# Shaping a nanobody against a bacterial peroxiredoxin

The target was a bacterial thioredoxin-dependent peroxiredoxin: MPSESSPHPSQGDTAPDFTLPRDGGAQVNLSDYAGRSVVLYFYPRDDTPGCTTEALDFTAAAGDFAAAGAVVLGVSKDPVAKHDKFVAKRELGIALLSDEHGDVCERYGVWAEKQMYGKTYFGIQRTTFLIGPGGKIAQVWHKVKVPGHVDAVLAAAVAL

The starting binder was a nanobody: QVQLQESGGGLVQPGGSLRLSCAASGFSLRSYYMSWVRQAPGEGREWVSDIDHKYGLKFYADSVKGRFTIARDNVKNTLYLLMDSLKSDDTAVYYCARAEDADSFREGSPDVHWGQGTQVTVSS

In silico complex, binder last:
């Protein structure tokens, strides 16, 4: 296997474990969800248009994910306090994890150079990992376009 | 064919108001992510406001928050930008844009369809 500074996790790999605080401040360890599927999605920033739509789509489908034995975890570099505000403002029904002080985005290979109106910057590339009950990555969606995405992820989770 | 036609720009004094219109044809604007973007002379494009088609959520750049309002009229298939308390910094060509998602506007995706723009000039 390549080193941690090497290629991103792919289908069939064991999902890199981590511990991150969530909205509300509690610590979340990925291995706490052993025996369940995990939808781990990475998004650029709280309460921006695409990120809000994605979070609302996952929230609307949260019951369907739960029925499929899956939990949905969103990850960004925003601090917990921003996650608290975002969850409250948009009435989100999913957990949001803060990688503000961590390196999980980097370890999952989603911290990348991006463009906004011709300006370049480093940020999170919108990416979703479906992790099966055994802790292995079942599917990855790179450079996600939000319309239709949550439906596709749900279909994949149901099929596990 | 997809067309976006902006209108309603002009010369206005600081503190004044304008309403920009973007008439859409060839598609239903309620089915797409719609945005206003502006470009001052010699500068890059600056995002101004979005309206999300699925949830109807409205987003504003910090520079215009509280002064501008995005709205749409499904009967006329027209997007609006209501601009109050205009400042000289608001001087720009304003473009209406259609995209499948918000990231497309921000990344300059070739799938974004742009109108031809309408000039807004704020000066005393």
């Amino acid at each position: 296997m390549p080193s941690e500074s090497s290629p991103h996790p792919s289908q069939g790999d064991t999902a890199p474990d981590f511990t991150l605080p969530r909205d509300g401040g509690a610590q979340v360890n990925l291995s706490d969800y052993a025996g369940r599927s995990v939808v781990l999605y990475f998004y650029p920033r709280d309460d921006t248009p695409g990120c809000t739509t994605e979070a609302l789509d996952f929230t609307a489908a949260a019951g369907d994910f739960a029925a499929a034995g899956a939990v949905v975890l969103g990850v960004s570099k925003d601090p917990v306090a921003k996650h608290d505000k975002f969850v409250a403002k948009r009435e989100l029904g999913i957990a949001l994890l803060s990688d503000e002080h961590g390196d999980v985005c980097e370890r999952y290979g989603v911290w990348a150079e991006k463009q906004m109106y011709g300006k370049t910057y480093f940020g999170i590339q919108r990416t979703t990992f479906l992790i099966g009950p055994g802790g292995k990555i079942a599917q990855v969606w790179h450079k996600v376009k939000v319309p239709g995405h949550v439906d596709a992820v749900l279909a994949a989770a149901v099929a596990l | 064919q997809v067309q976006l036609q902006e209108s309603g720009g002009g010369l206005v004094q600081p503190g004044g108001s304008l309403r920009l219109s973007c008439a859409a044809s060839g598609f239903s604007l309620r089915s797409y992510y719609m945005s206003w973007v502006r470009q001052a002379p010699g500068e890059g494009r600056e995002w101004v406001s979005d309206i999300d088609h699925k949830y109807g959520l409205k987003f504003y750049a910090d520079s215009v928050k509280g002064r501008f309002t995005i709205a749409r009229d499904n009967v006329k298939n027209t997007l609006y930008l209501l601009m109050d308390s205009l400042k000289s910094d608001d001087t720009a060509v304003y473009y209406c844009a259609r995209a499948e998602d918000a990231d497309s506007f921000r990344e300059g995706s070739p799938d974004v369809h742009w109108g031809q723009g309408t000039q807004v000039t704020v000066s005393s």

The site had a helical side, including target P49, T52, T53, L56 and D57, along with a patch at M116 and Y117 and loops bearing R126 and V144 to P147. The nanobody's CDR2 loop faced the helical side, while CDR3 reached the rest. Numbering is sequential along each chain rather than by an antibody scheme.

All structures and shifts in binding were computed, and none was confirmed by measurement.

## CDR3 position 101 and CDR2 position 55

The first design made the change D101E, at an aspartate that lay against target P147. Computed binding stayed about level, and the start remained the best design so far. The longer glutamate reached target K145 and hydrogen-bonded to the backbone of V146, but binder R106 lost its packing on target M116, so the rearrangements may have offset one another.

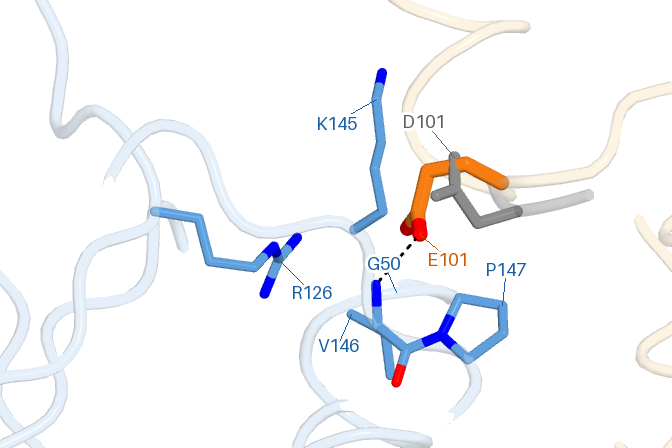
D101E, with the old side chain in gray, the new one in orange and target G50, R126, K145, V146 and P147 in blue. These views use one predicted model apiece and draw its polar contacts as dashes; a bond that most other predictions lack is treated as absent in the text.

Y55N replaced a tyrosine that rested on target T53 and L56 and hydrogen-bonded to the side chain and backbone of D57. The result was a large predicted loss. No reliable pose emerged, and asparagine was probably too small to supply both the ring's packing and the hydroxyl's reach.

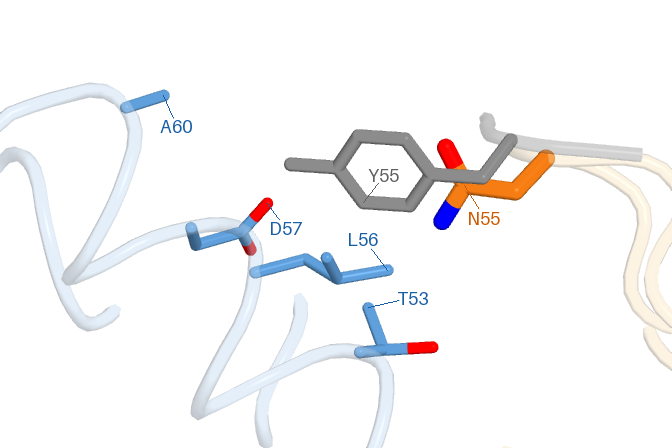
Y55N beside target T53, L56, D57 and A60.

Y55S/D103E/F105I altered that tyrosine, an aspartate salt-bridged to target R126, and a phenylalanine that grazed target Y117. This design was predicted to bind far worse and could not be placed with confidence. Removing the tyrosine may have been enough, though the changes were not separated.

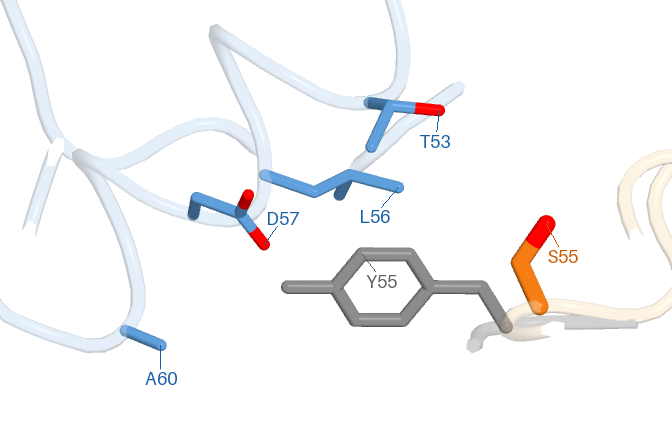
Y55S with target T53, L56, D57 and A60.

D101M put methionine in place of the aspartate next to target P147. Computed binding went down sharply. Methionine touched target R126, K145 and V146, but brought no negative charge to this basic neighborhood. Since glutamate had been tolerated, the charge seemed to matter more than the length.

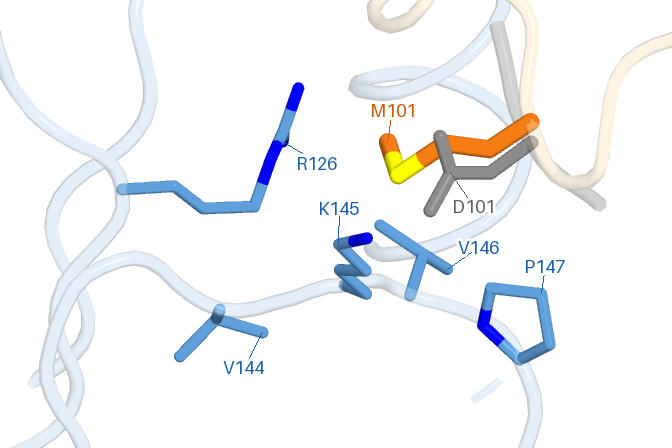
D101M among target R126, K145, V146 and P147.

Y33F/Y55H/F105H exchanged rings at positions that met target P49, the T53 to D57 stretch and, faintly, Y117. The calculation strongly disfavored the combination and gave no dependable pose. Histidine is shorter and more polar than tyrosine and may have served poorly at 55, but the other changes could also have contributed.

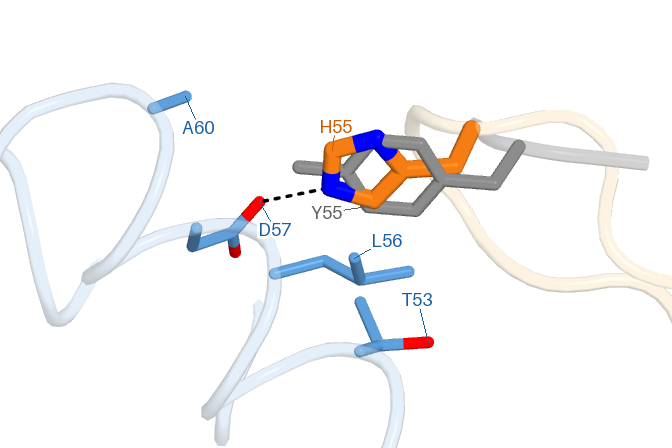
Y55H near target T53, L56, D57 and A60.

## CDR2 along the target helix

F59S removed a ring that covered target T48, P49 and T52. It was predicted to diminish binding greatly. Serine held only P49, and binder Y55 lost its hydrogen bond to the backbone of target D57. The ring likely provided a broad nonpolar surface for the proline and the threonine methyl groups.

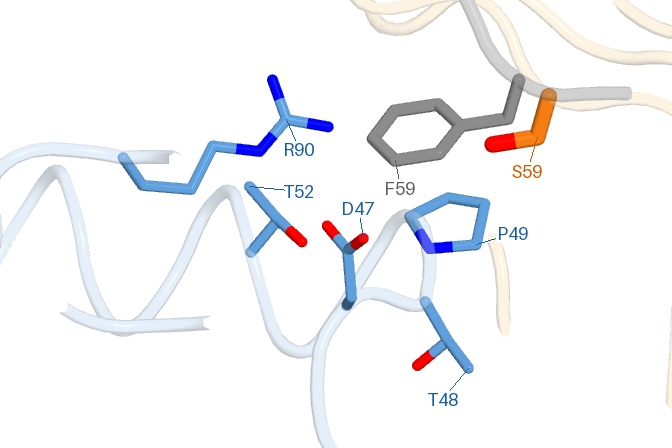
F59S facing target T48, P49 and T52.

F59V set a small, branched hydrophobic residue over the same patch. Another large predicted loss followed. Valine also reached only target P49, suggesting that the position needed size as well as nonpolar character.

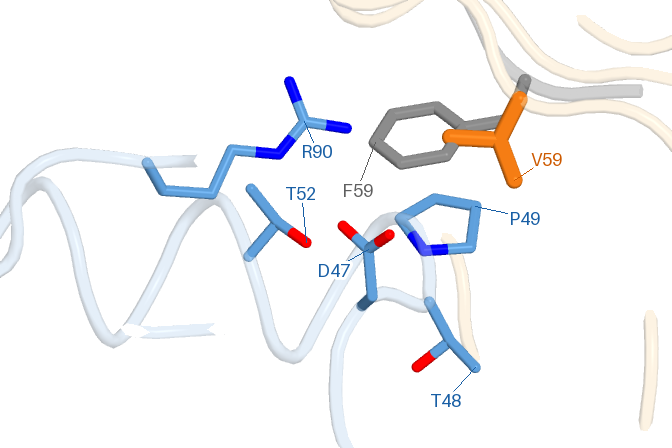
F59V facing target T48, P49 and T52.

D52Y/L57S/F105K changed residues that were only in light contact: D52 with target T53, L57 with target T52, L56 and R90, and F105 with target Y117. Computed binding fell steeply. With no trustworthy pose, the contacts could not reveal which change was responsible.

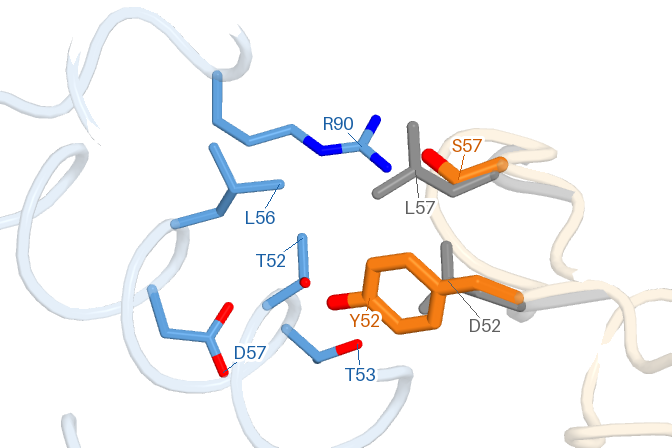
D52Y and L57S, laid onto the earlier design's pose, with target T52, T53, L56, D57 and R90.

D52R reversed the charge of the aspartate at the edge of target T53. The design was predicted to bind worse, so the start was still the best design so far. Arginine did pack against T53, but its bulk or positive charge may have cost more than that contact returned.

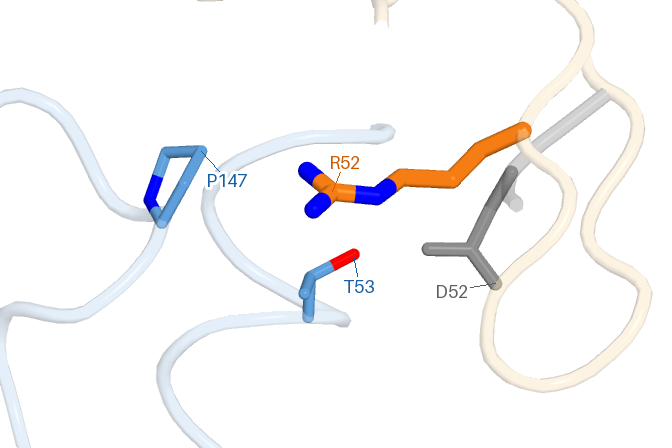
D52R with target T53 and P147.

## CDR3 around target Y117

F105I, now alone, replaced the phenylalanine that skimmed target Y117. It gave a predicted gain and was carried forward. The backbone of I105 hydrogen-bonded to Y117, while binder W114 settled against that tyrosine and binder D52 against target T53. Isoleucine may have helped by letting the loop sit differently, since its side chain added no packing on the target.

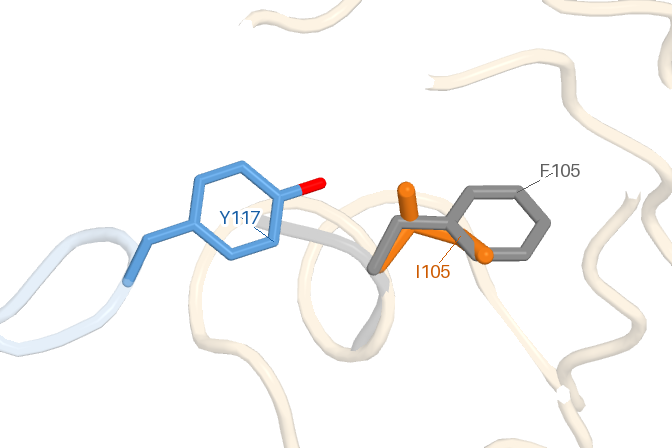
F105I next to target Y117.

G108L added a side chain where glycine had scarcely met target Y117. Computed binding went up, making F105I/G108L the best design so far. Leucine and binder W47 both packed against Y117, although the I105 hydrogen bond and the W114 contact disappeared. Covering the aromatic ring with nonpolar surface was plausibly worth that exchange.

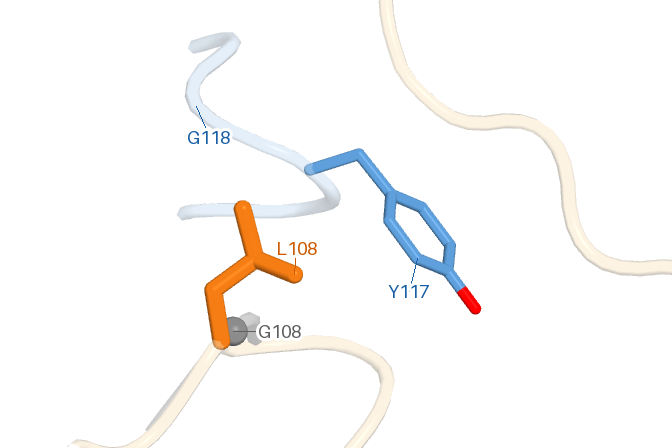
G108L beside target Y117 and G118.

E107T replaced a glutamate that, in this design, formed a salt bridge with target K145. The calculation disfavored it. Threonine only brushed target Q115, so the missing charge pair was the likely cost.

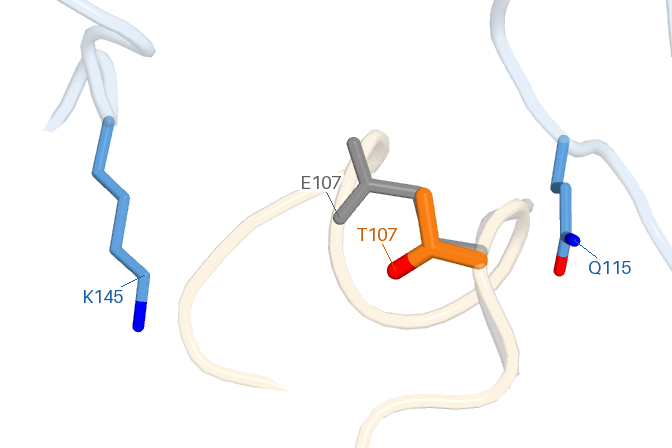
E107T with target Q115 and K145.

R106D changed an arginine that lay along target M116 and Y117 and shared a backbone-to-backbone hydrogen bond with Y117. It was predicted to diminish binding. Aspartate kept that bond and the M116 contact but no longer packed against Y117. A short, charged side chain was probably a poor substitute for arginine's long hydrocarbon stem.

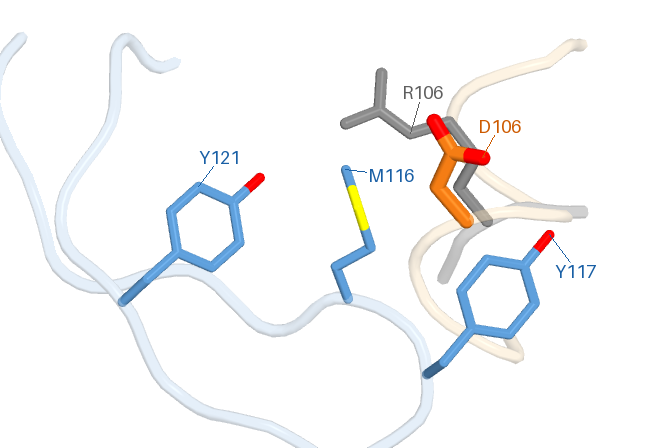
R106D near target M116, Y117 and Y121.

## CDR1 and the length of CDR3

L29I/M34L/P110A altered CDR1 and CDR3 residues that had no consistent contact with the target. Predicted binding was essentially unchanged, and the changes were not kept. The new residues made no lasting contact either, which fit the outcome.

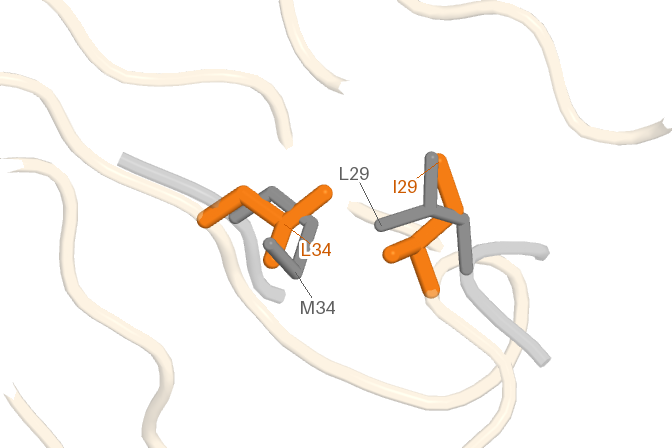
L29I and M34L, with no target residue close enough to be drawn.

D101E/R106M/L108W changed the aspartate on target P147, the arginine on target M116 and Y117, and the leucine on target Y117. Together they were predicted to boost binding, and this became the best design so far.

E101 contacted target K145 and P147 and hydrogen-bonded to the V146 backbone. M106 preserved the arginine's contacts without its charge, and W108 offered target Y117 a broad aromatic surface. Better nonpolar packing and the longer acid could each have helped, but no single change could be credited, and D101E alone had made little difference in the starting design.

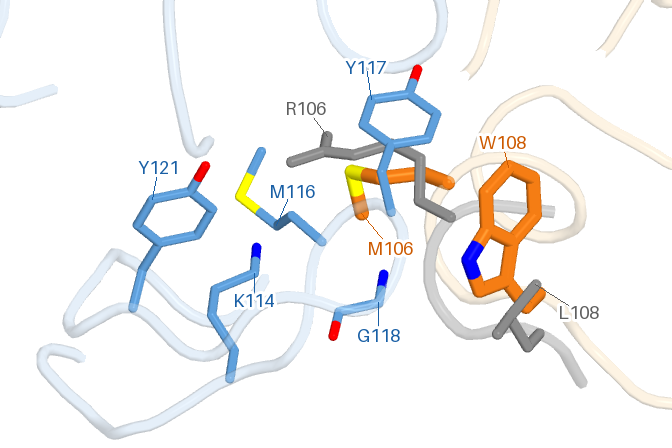
R106M and L108W around target K114, M116, Y117, G118 and Y121.

## CDR2 beside target P49 and T53

D50E lengthened an aspartate that only just reached target P49. Computed binding went down by a wide margin. Glutamate packed against P49, but binder A102 lost its contact with that proline, and binder E101 let go of target V146 and P147. The longer acid may have crowded the proline and shifted CDR3.

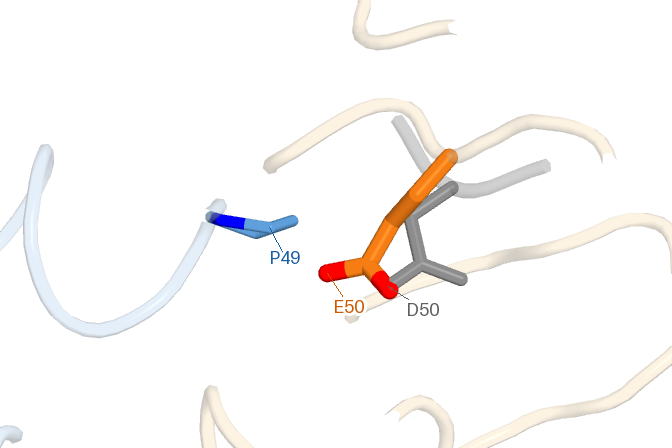
D50E beside target P49.

D52N/Y55V/F59I replaced the aspartate on target T53, the tyrosine spanning target T53, L56 and D57, and the phenylalanine over target P49 and T52. The design was predicted to bind far worse, and no convincing pose was found. Losing both rings was a likely cause, given the earlier single changes at 55 and 59, while the effect of D52N remained unknown.

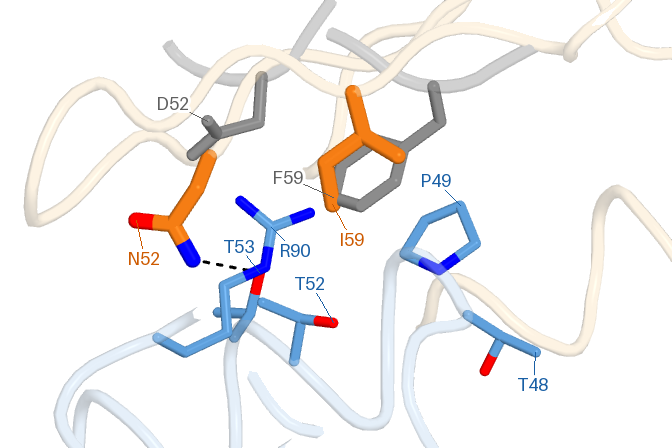
F59I and D52N with target T48, P49, T52, T53 and R90.

## The whole interface

The best design overall carried D101E/F105I/R106M/G108W, all in CDR3, and was predicted to bind far better than the start.

Its sequence was: QVQLQESGGGLVQPGGSLRLSCAASGFSLRSYYMSWVRQAPGEGREWVSDIDHKYGLKFYADSVKGRFTIARDNVKNTLYLLMDSLKSDDTAVYYCARAEEADSIMEWSPDVHWGQGTQVTVSS

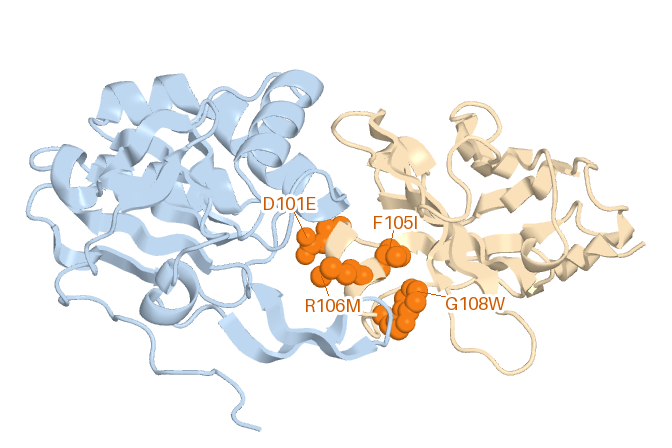
The final complex, with the target in pale blue, the binder in pale orange and side chains that differ from the start as orange spheres.

On the helical side, the predictions favored large aromatic residues: binder Y55 to cover target T53 and L56 while hydrogen-bonding to D57, and binder F59 to cover target P49 and T52. Binder K54, which was never varied, added a salt bridge to target D57.

Near target R126 and K145, they favored acids, with aspartate or glutamate at binder position 101 and glutamate over threonine at 107. Binder D103 paired with target R126, though it was never changed alone. Around target M116 and Y117, they favored isoleucine at binder position 105, a long side chain such as methionine or arginine at 106, and a bulky nonpolar one at 108.

The changes to avoid, by these predictions, were shrinking binder residues 55 or 59, removing the acid at 101 or 107, placing aspartate at 106, and fitting longer charged residues into 50 or 52, even when they made a new contact.